The target was the lipoprotein LppV from Mycobacteriaceae. Its site had two parts: the largely hydrophobic helix at the N-terminus, and a face of β-strands and adjoining loops that mixed charged, aromatic and small side chains.

Target sequence: MWRLAISALLVLALTGCGPMFESEYTGRADGDHGHGTPGELGELLNRRDAEDVLADRDRMITEITTELTRIVPGSEWLPNRKASETPCGDFGSTRGRSYISRHYTSKVPVPAELWDEASQAVIDIAARYGYTDVISHTENPSDDHAKDLVIEDGEGGRLAFGSMVAASMYVGTGCYLTAEDKRKAREAAPK

The starting design was a three-helix minibinder of 63 residues: MREFFKKLYKLAEEAFKKGKIDDFFEEIEDLAKKYFRKNGYSAFDLEDFLRYLFYYYYYFKER

Backbone model:
């Protein structure tokens, strides 16, 4: 029994990697030691400060989990895993960071009959935060298979939401500089 | 890839024998992070892998 359970876990983990191949985040290993072009630094300087993006990300997650609690009776969306940050592949020489939220998980799954309503609510909320590019969206939901939604924001951010036996979501931001790193970069520029 | 799955299987076997499935998920996070980083997978690849493992969390916990 446990050998079959372990085998099923491994097969499902491998199957679950499929949606990731559509993400642009995999496009940049830092082979040039991460010294991005002046254009790449200039783009990050023109983006919002990381602090503001993080506040919006966390507000978006709260709105989503609040609405999912209403839509899916008995669900409770609890934090799992630590939040983290990682260097940016496309901006590797900059001090830019991508910020990955905690996962928010529910032991009560999103059943197939509620998937269209739940996933549409996530789409509608995410769109108000700039996450408008739906990369993957299960259209024929079933309780026998994973239901999945992936939305991107055009700056390398990714919202992922899904369910089978349980449910989970996370948001990873695109690449952003803190206000302090923007200040330091502007002060270092030649006059 | 083969060494990653051998380690994963050993961790899962030990967790099942001890009735400590939560320890399995904690340890797999560390193992997956090292493997994905070493093999050039993105941070999002890692998070999606762990998200899919969690979809089946209660299948293992309630057994």

All structures and binding effects described here were computed, and none was measured. Each round altered the incumbent, meaning the best binder so far, and was judged against it.

Round 1 changed tyrosine 56 to phenylalanine and tyrosine 58 to leucine, both in the binder's third helix. Tyr56 had touched the target's Leu12 and Met164, and Tyr58 its Lys107 and Ala166. The predicted call was that binding was flat, so the incumbent stayed. Phe56 added the target's Leu9, while Leu58 kept only Lys107. Either both changes were mild or their effects cancelled.

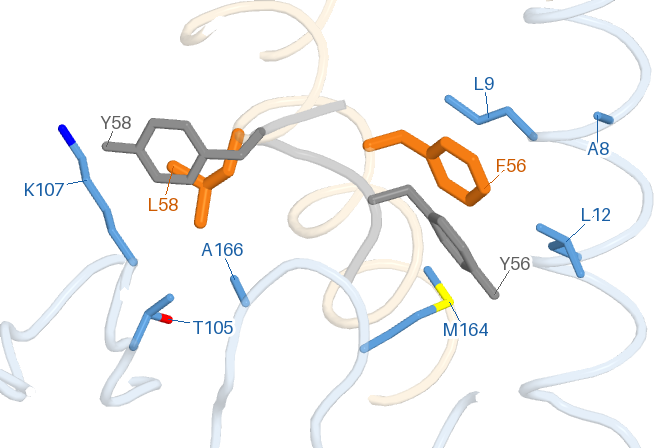
Tyrosine 56 to phenylalanine and tyrosine 58 to leucine near target Leu9, Leu12, Lys107, Met164 and Ala166, with old side chains gray, new ones orange and target residues blue. These views use one predicted model apiece and draw its polar contacts as dashes; a bond that most other predictions lack is treated as absent in the text.

Round 2 changed tyrosine 58 to glutamate, again at the contact with target Lys107 and Ala166. With this in the binder, predicted affinity rose sharply, and the variant became the incumbent. Glu58 kept both neighbours, and its negative charge plausibly suited the lysine, although no salt bridge appeared. The pose also shifted: binder Phe4 settled against target Leu9, Leu10 and Ala13, while Leu8, Tyr9 and Ala12 of the binder lost earlier contacts with that helix. The gain may therefore not have been purely local.

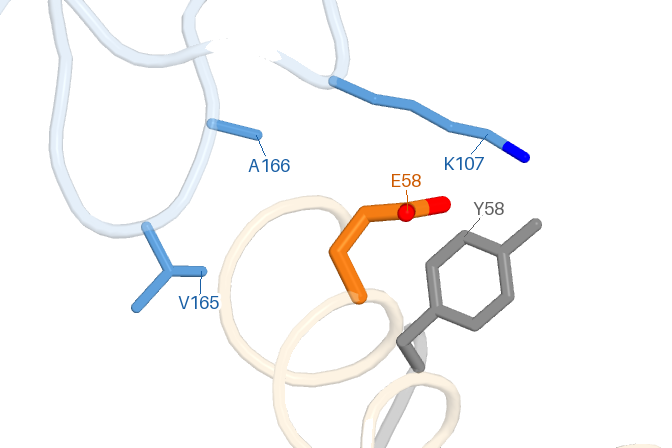
Tyrosine 58 to glutamate beside target Lys107, Val165 and Ala166.

Round 3 changed phenylalanine 4 to serine and leucine 31 to lysine. Phe4, in the first helix, had covered target Leu9, Leu10 and Ala13; Leu31, in the second, had met Arg3 and Ile6. The pair appeared to impair modelled binding severely and was dropped. Ser4 only grazed Leu9, Lys31 found no lasting partner, and the pose moved. Polar side chains probably served the greasy target helix poorly, though the blame could not be divided.

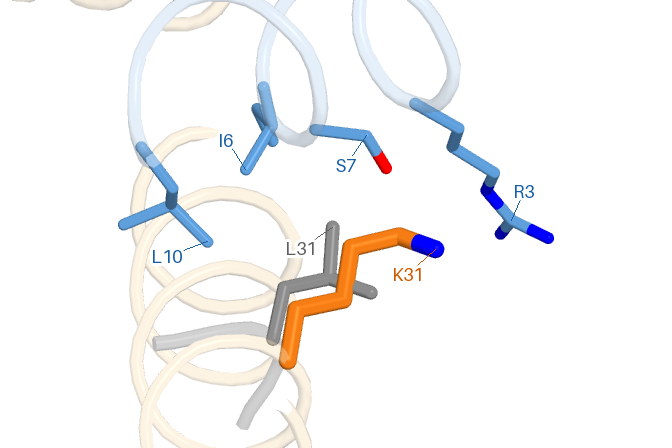
Leucine 31 to lysine near target Arg3, Ile6, Ser7 and Leu10.

Round 4 changed glutamate 47 to lysine. This third-helix residue had rested on target Ile100 and Tyr170 and hydrogen-bonded to His103. Here the prediction was that binding was far down, and the incumbent stood. No reliable pose emerged. Lysine cannot accept a hydrogen bond as glutamate does, and its charge may have been unwelcome near target Arg81.

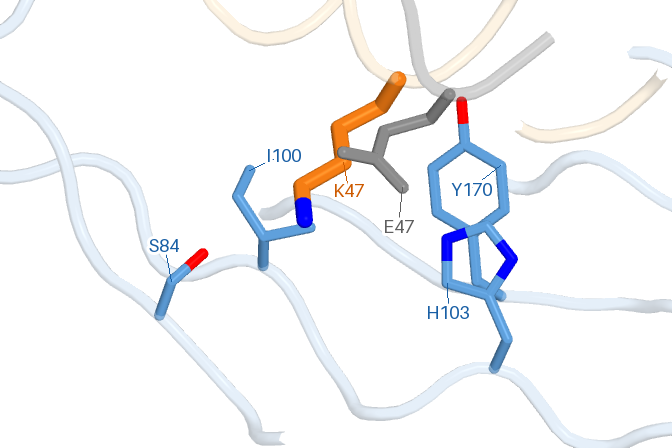
Glutamate 47 to lysine among target Ser84, Ile100, His103 and Tyr170.

Round 5 changed methionine 1 to tyrosine and phenylalanine 4 to valine. Met1 had touched target Phe21, and Phe4 the Leu9, Leu10 and Ala13 patch. With both in place, computed affinity fell, and neither was kept. Tyr1 added target Met20, but Val4 reached only Ala13. Valine was perhaps too short to span the leucines, though it was not tested alone.

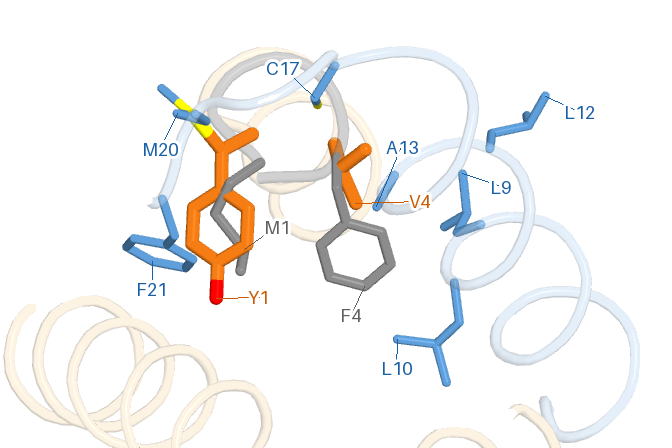
Phenylalanine 4 to valine and methionine 1 to tyrosine near target Leu9, Leu10, Ala13, Met20 and Phe21.

Round 6 changed leucine 11 to arginine and leucine 50 to phenylalanine. Leu11, in the first helix, had lain against target Ala5, and Leu50, in the third, against Arg81. The changes appeared to weaken predicted binding greatly and were discarded. Phe50 still met Arg81, but Arg11 had no stable contact, and the pose shifted, pulling binder Phe4 off its patch. A charge at position 11 may have disturbed the grip on the target helix.

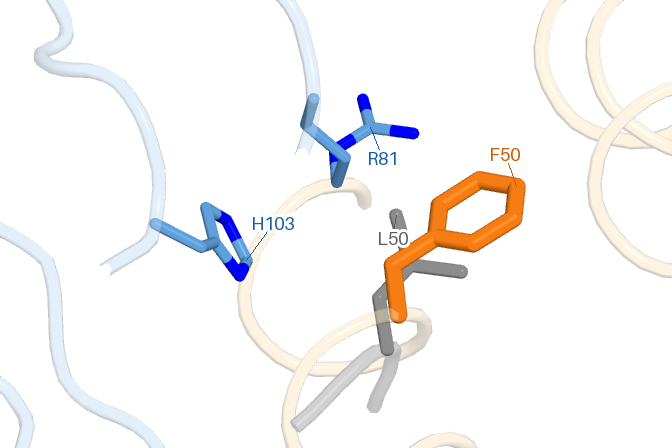
Leucine 50 to phenylalanine beside target Arg81 and His103.

Round 7 changed tyrosine 52 to asparagine and tyrosine 55 to glutamine, both in the third helix. Tyr52 had touched target Ala146 and hydrogen-bonded to Asp148. Tyr55 had nestled against the target's Ser163 to Ala167 stretch, bonding to Ser168 and the backbone of Gly162 and Ser163. The computed call was steeply down, leaving the incumbent in place. In a shifted pose, Asn52 bonded to the target backbone at Gly16, and Gln55 at Met164, Val165 and Ala166. These bonds apparently could not replace the rings' surface and reach.

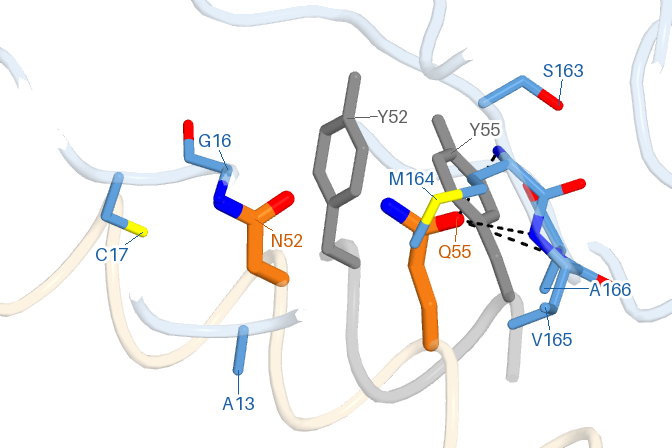
Tyrosine 55 to glutamine and tyrosine 52 to asparagine near target Ala13, Gly16 and Ser163 through Ala166.

Round 8 changed leucine 11 to glutamate and glutamate 27 to aspartate. Leu11 had touched target Ala5, and Glu27, in the second helix, had formed a salt bridge with Arg3. When these went in, predicted affinity fell heavily, and the variant was set aside. It had no dependable pose. Both charges had now fared badly at position 11, suggesting a need for a nonpolar residue, but each had come with another change, and the shorter Asp27 could also have mattered.

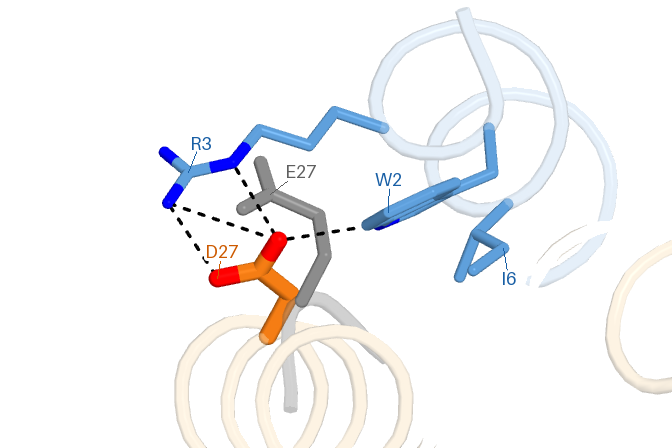
Glutamate 27 to aspartate near target Trp2, Arg3 and Ile6.

Round 9 changed lysine 20 to glutamate and aspartate 23 to glutamate. Neither second-helix residue had held a steady contact with the target. The pair appeared to improve predicted binding and became the incumbent. Glu20 hydrogen-bonded to target Trp2 and formed a salt bridge with Arg3, while Glu23 leaned on Trp2. Binder Glu27 gave up its bridge to Arg3 and also met Trp2. Long acidic side chains probably suited this positively charged helix tip, though neither change could be credited alone.

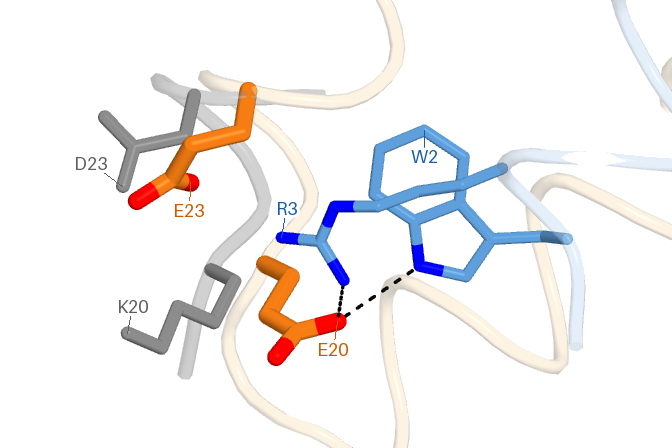
Lysine 20 to glutamate and aspartate 23 to glutamate beside target Trp2 and Arg3.

Round 10 changed phenylalanine 25 to lysine and leucine 50 to tyrosine. Phe25, in the second helix, had no regular target partner, while Leu50 touched Arg81. The modelled call was that binding was far down, and both were dropped. No trustworthy pose was found. Phe25 may have supported the binder's own fold, but the contacts did not reveal the cause.

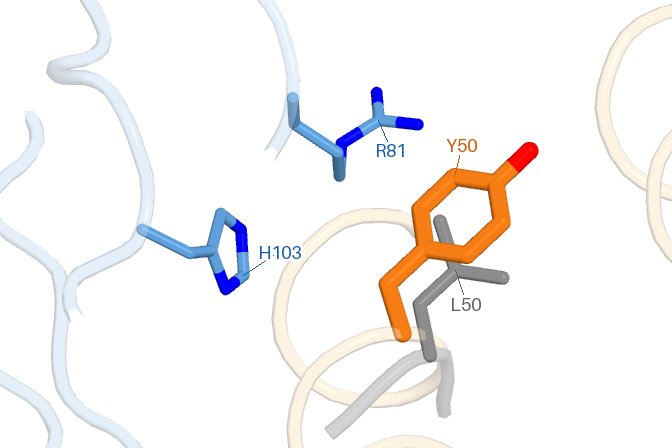
Leucine 50 to tyrosine near target Arg81 and His103.

Round 11 changed tyrosine 56 to valine, where the ring had rested on target Met164. With valine there, computed affinity dropped sharply, and the incumbent remained. Val56 lost steady contact, and neighbouring Tyr52 left target Ala146. Since phenylalanine had been tolerated in round 1, albeit with another change, the ring probably mattered more than its hydroxyl.

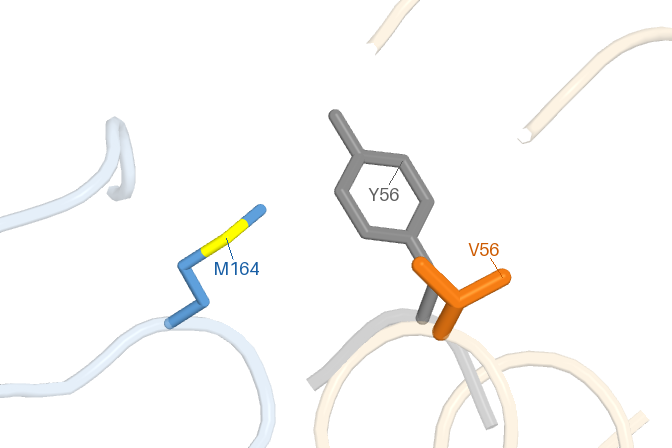
Tyrosine 56 to valine beside target Met164.

Round 12 changed leucine 50 to tyrosine and tyrosine 59 to glutamate. Leu50 had touched target Arg81, and Tyr59, late in the third helix, Val165. The combination appeared to damage predicted binding badly and was not kept. Its pose was uncertain. Glutamate would make a poor cover for valine, but Tyr50 was also a suspect.

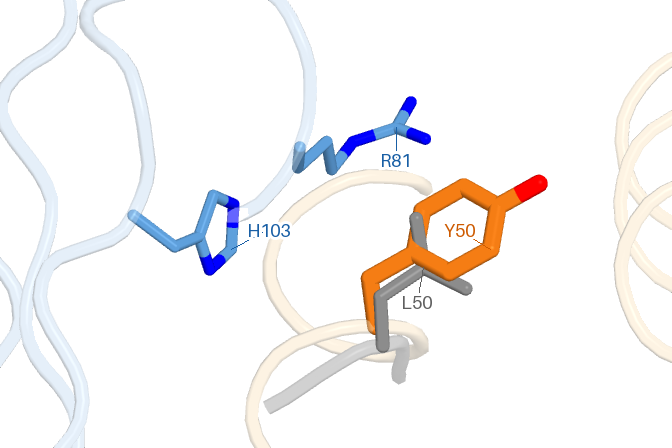
Leucine 50 to tyrosine, shown with target Arg81 and His103.

Round 13 changed glutamate 47 to histidine and leucine 50 to tyrosine, at the contacts with target Ile100, His103 and Tyr170 and with Arg81, respectively. The predicted call was down, so the incumbent held. His47 kept those partners, including the hydrogen bond to His103, and Tyr50 still met Arg81, but binder Tyr52 lost its packing against target Ala146 and Asp148. Tyr50 could evidently be accommodated, so it may not alone have explained the larger losses in rounds 10 and 12.

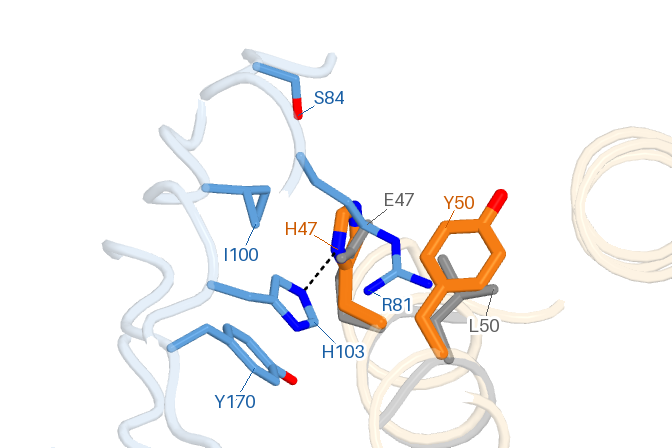
Glutamate 47 to histidine and leucine 50 to tyrosine among target Arg81, Ile100, His103 and Tyr170.

Round 14 changed leucine 31 to methionine and leucine 50 to tyrosine. Leu31 had sat against target Ile6 and Ser7, and Leu50 against Arg81. With these in the binder, modelled affinity fell a long way, and both were rejected. No convincing pose remained. Methionine preserved hydrophobicity, so leucine's shape may have mattered, though Tyr50 clouded that inference.

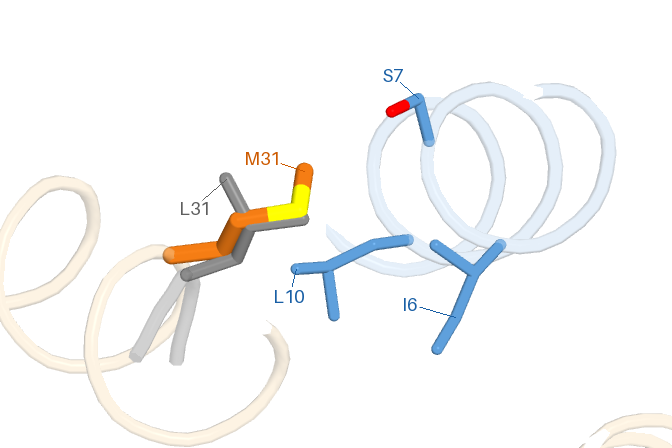
Leucine 31 to methionine near target Ile6, Ser7 and Leu10.

Round 15 changed alanine 43 to glutamate and tyrosine 52 to arginine. Ala43, in the third helix, had just brushed target Thr86 and Ile100; Tyr52 had touched Ala146 and bonded to Asp148. The pair appeared to impair computed binding greatly and was discarded. Glu43 met Thr86, and Arg52 formed a salt bridge with Asp148 but left Ala146. Binder Arg51 already paired with that aspartate, so another positive charge may have added less than the ring had supplied.

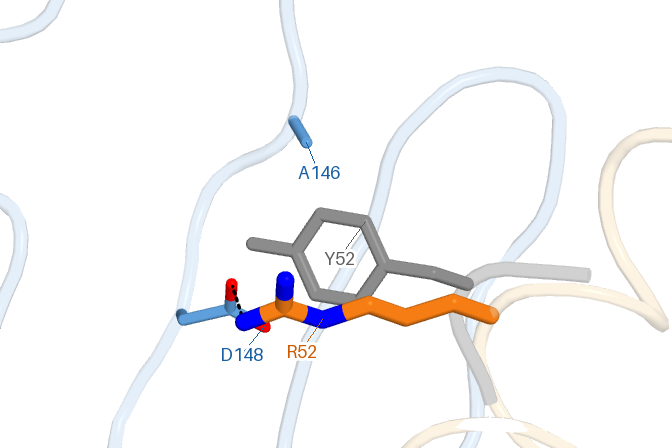
Tyrosine 52 to arginine beside target Ala146 and Asp148.

Round 16 changed leucine 31 to phenylalanine and leucine 50 to glutamate. The former had contacted target Ile6 and Ser7, the latter Arg81. The prediction put binding far down, and the incumbent stayed. Glu50 gained a salt bridge with Arg81, while Phe31 moved to target Leu10, and binder Tyr41 lost its packing on Leu14. The bulkier ring may have unsettled the fit along the target helix, and the new bridge did not rescue the pair.

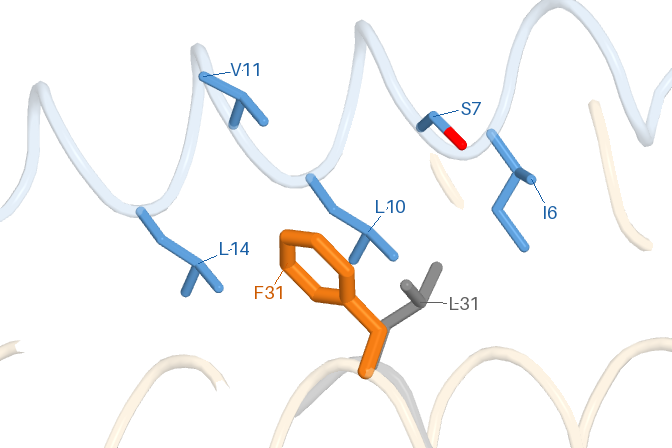
Leucine 31 to phenylalanine near target Ile6, Ser7, Leu10, Val11 and Leu14.

Round 17 changed lysine 61 to alanine, near the end of the third helix, where the lysine had made no consistent target contact. With alanine there, predicted affinity fell sharply, and the change was dropped. No reliable pose was obtained, and the contacts offered no explanation.

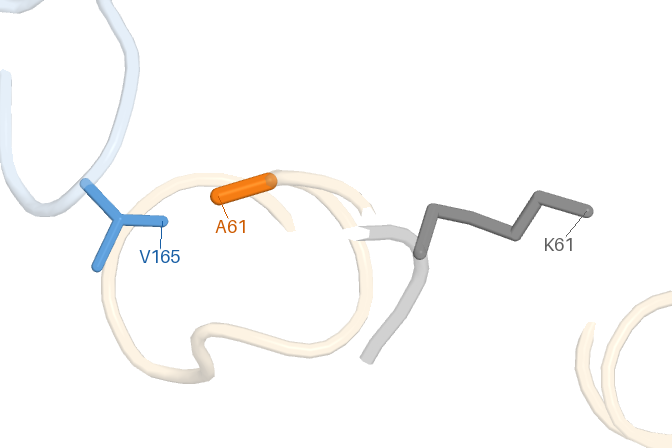
Lysine 61 to alanine near target Val165, with the variant overlaid on the earlier design's pose.

The best design was the round 9 incumbent, carrying tyrosine 58 to glutamate, lysine 20 to glutamate and aspartate 23 to glutamate. It was predicted to bind far better than the start, with a confidently modelled interface.

Final sequence: MREFFKKLYKLAEEAFKKGEIDEFFEEIEDLAKKYFRKNGYSAFDLEDFLRYLFYYYEYFKER

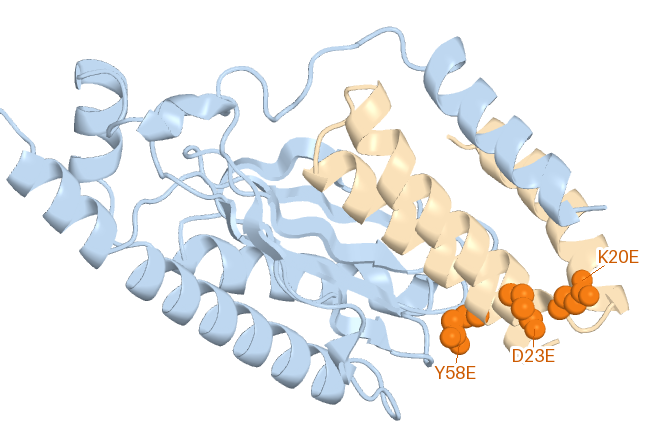
The whole final complex, with the target pale blue, the binder pale orange and side chains that differ from the start as orange spheres.

The predictions favored a binder that held both parts of the site. Along the target's N-terminal helix, that meant a large hydrophobic residue at binder position 4, leucines at 11 and 31, and glutamates at 20 and 23 facing target Trp2 and Arg3. On the strands and loops, it meant binder Glu47 bonding to target His103, Leu50 against Arg81, aromatic rings at 52, 55 and 56, and Glu58 beside target Lys107. Binder Phe44, Asp48, Arg51 and Phe54 also carried this face but were never varied.

The predictions disfavored lysine at binder position 47, valine at 56 and alanine at 61, each tested alone. Paired changes also argued, less firmly, against shrinking or charging the hydrophobic anchors, replacing either Leu31 or Leu50, and trading an aromatic ring for a new hydrogen bond or salt bridge.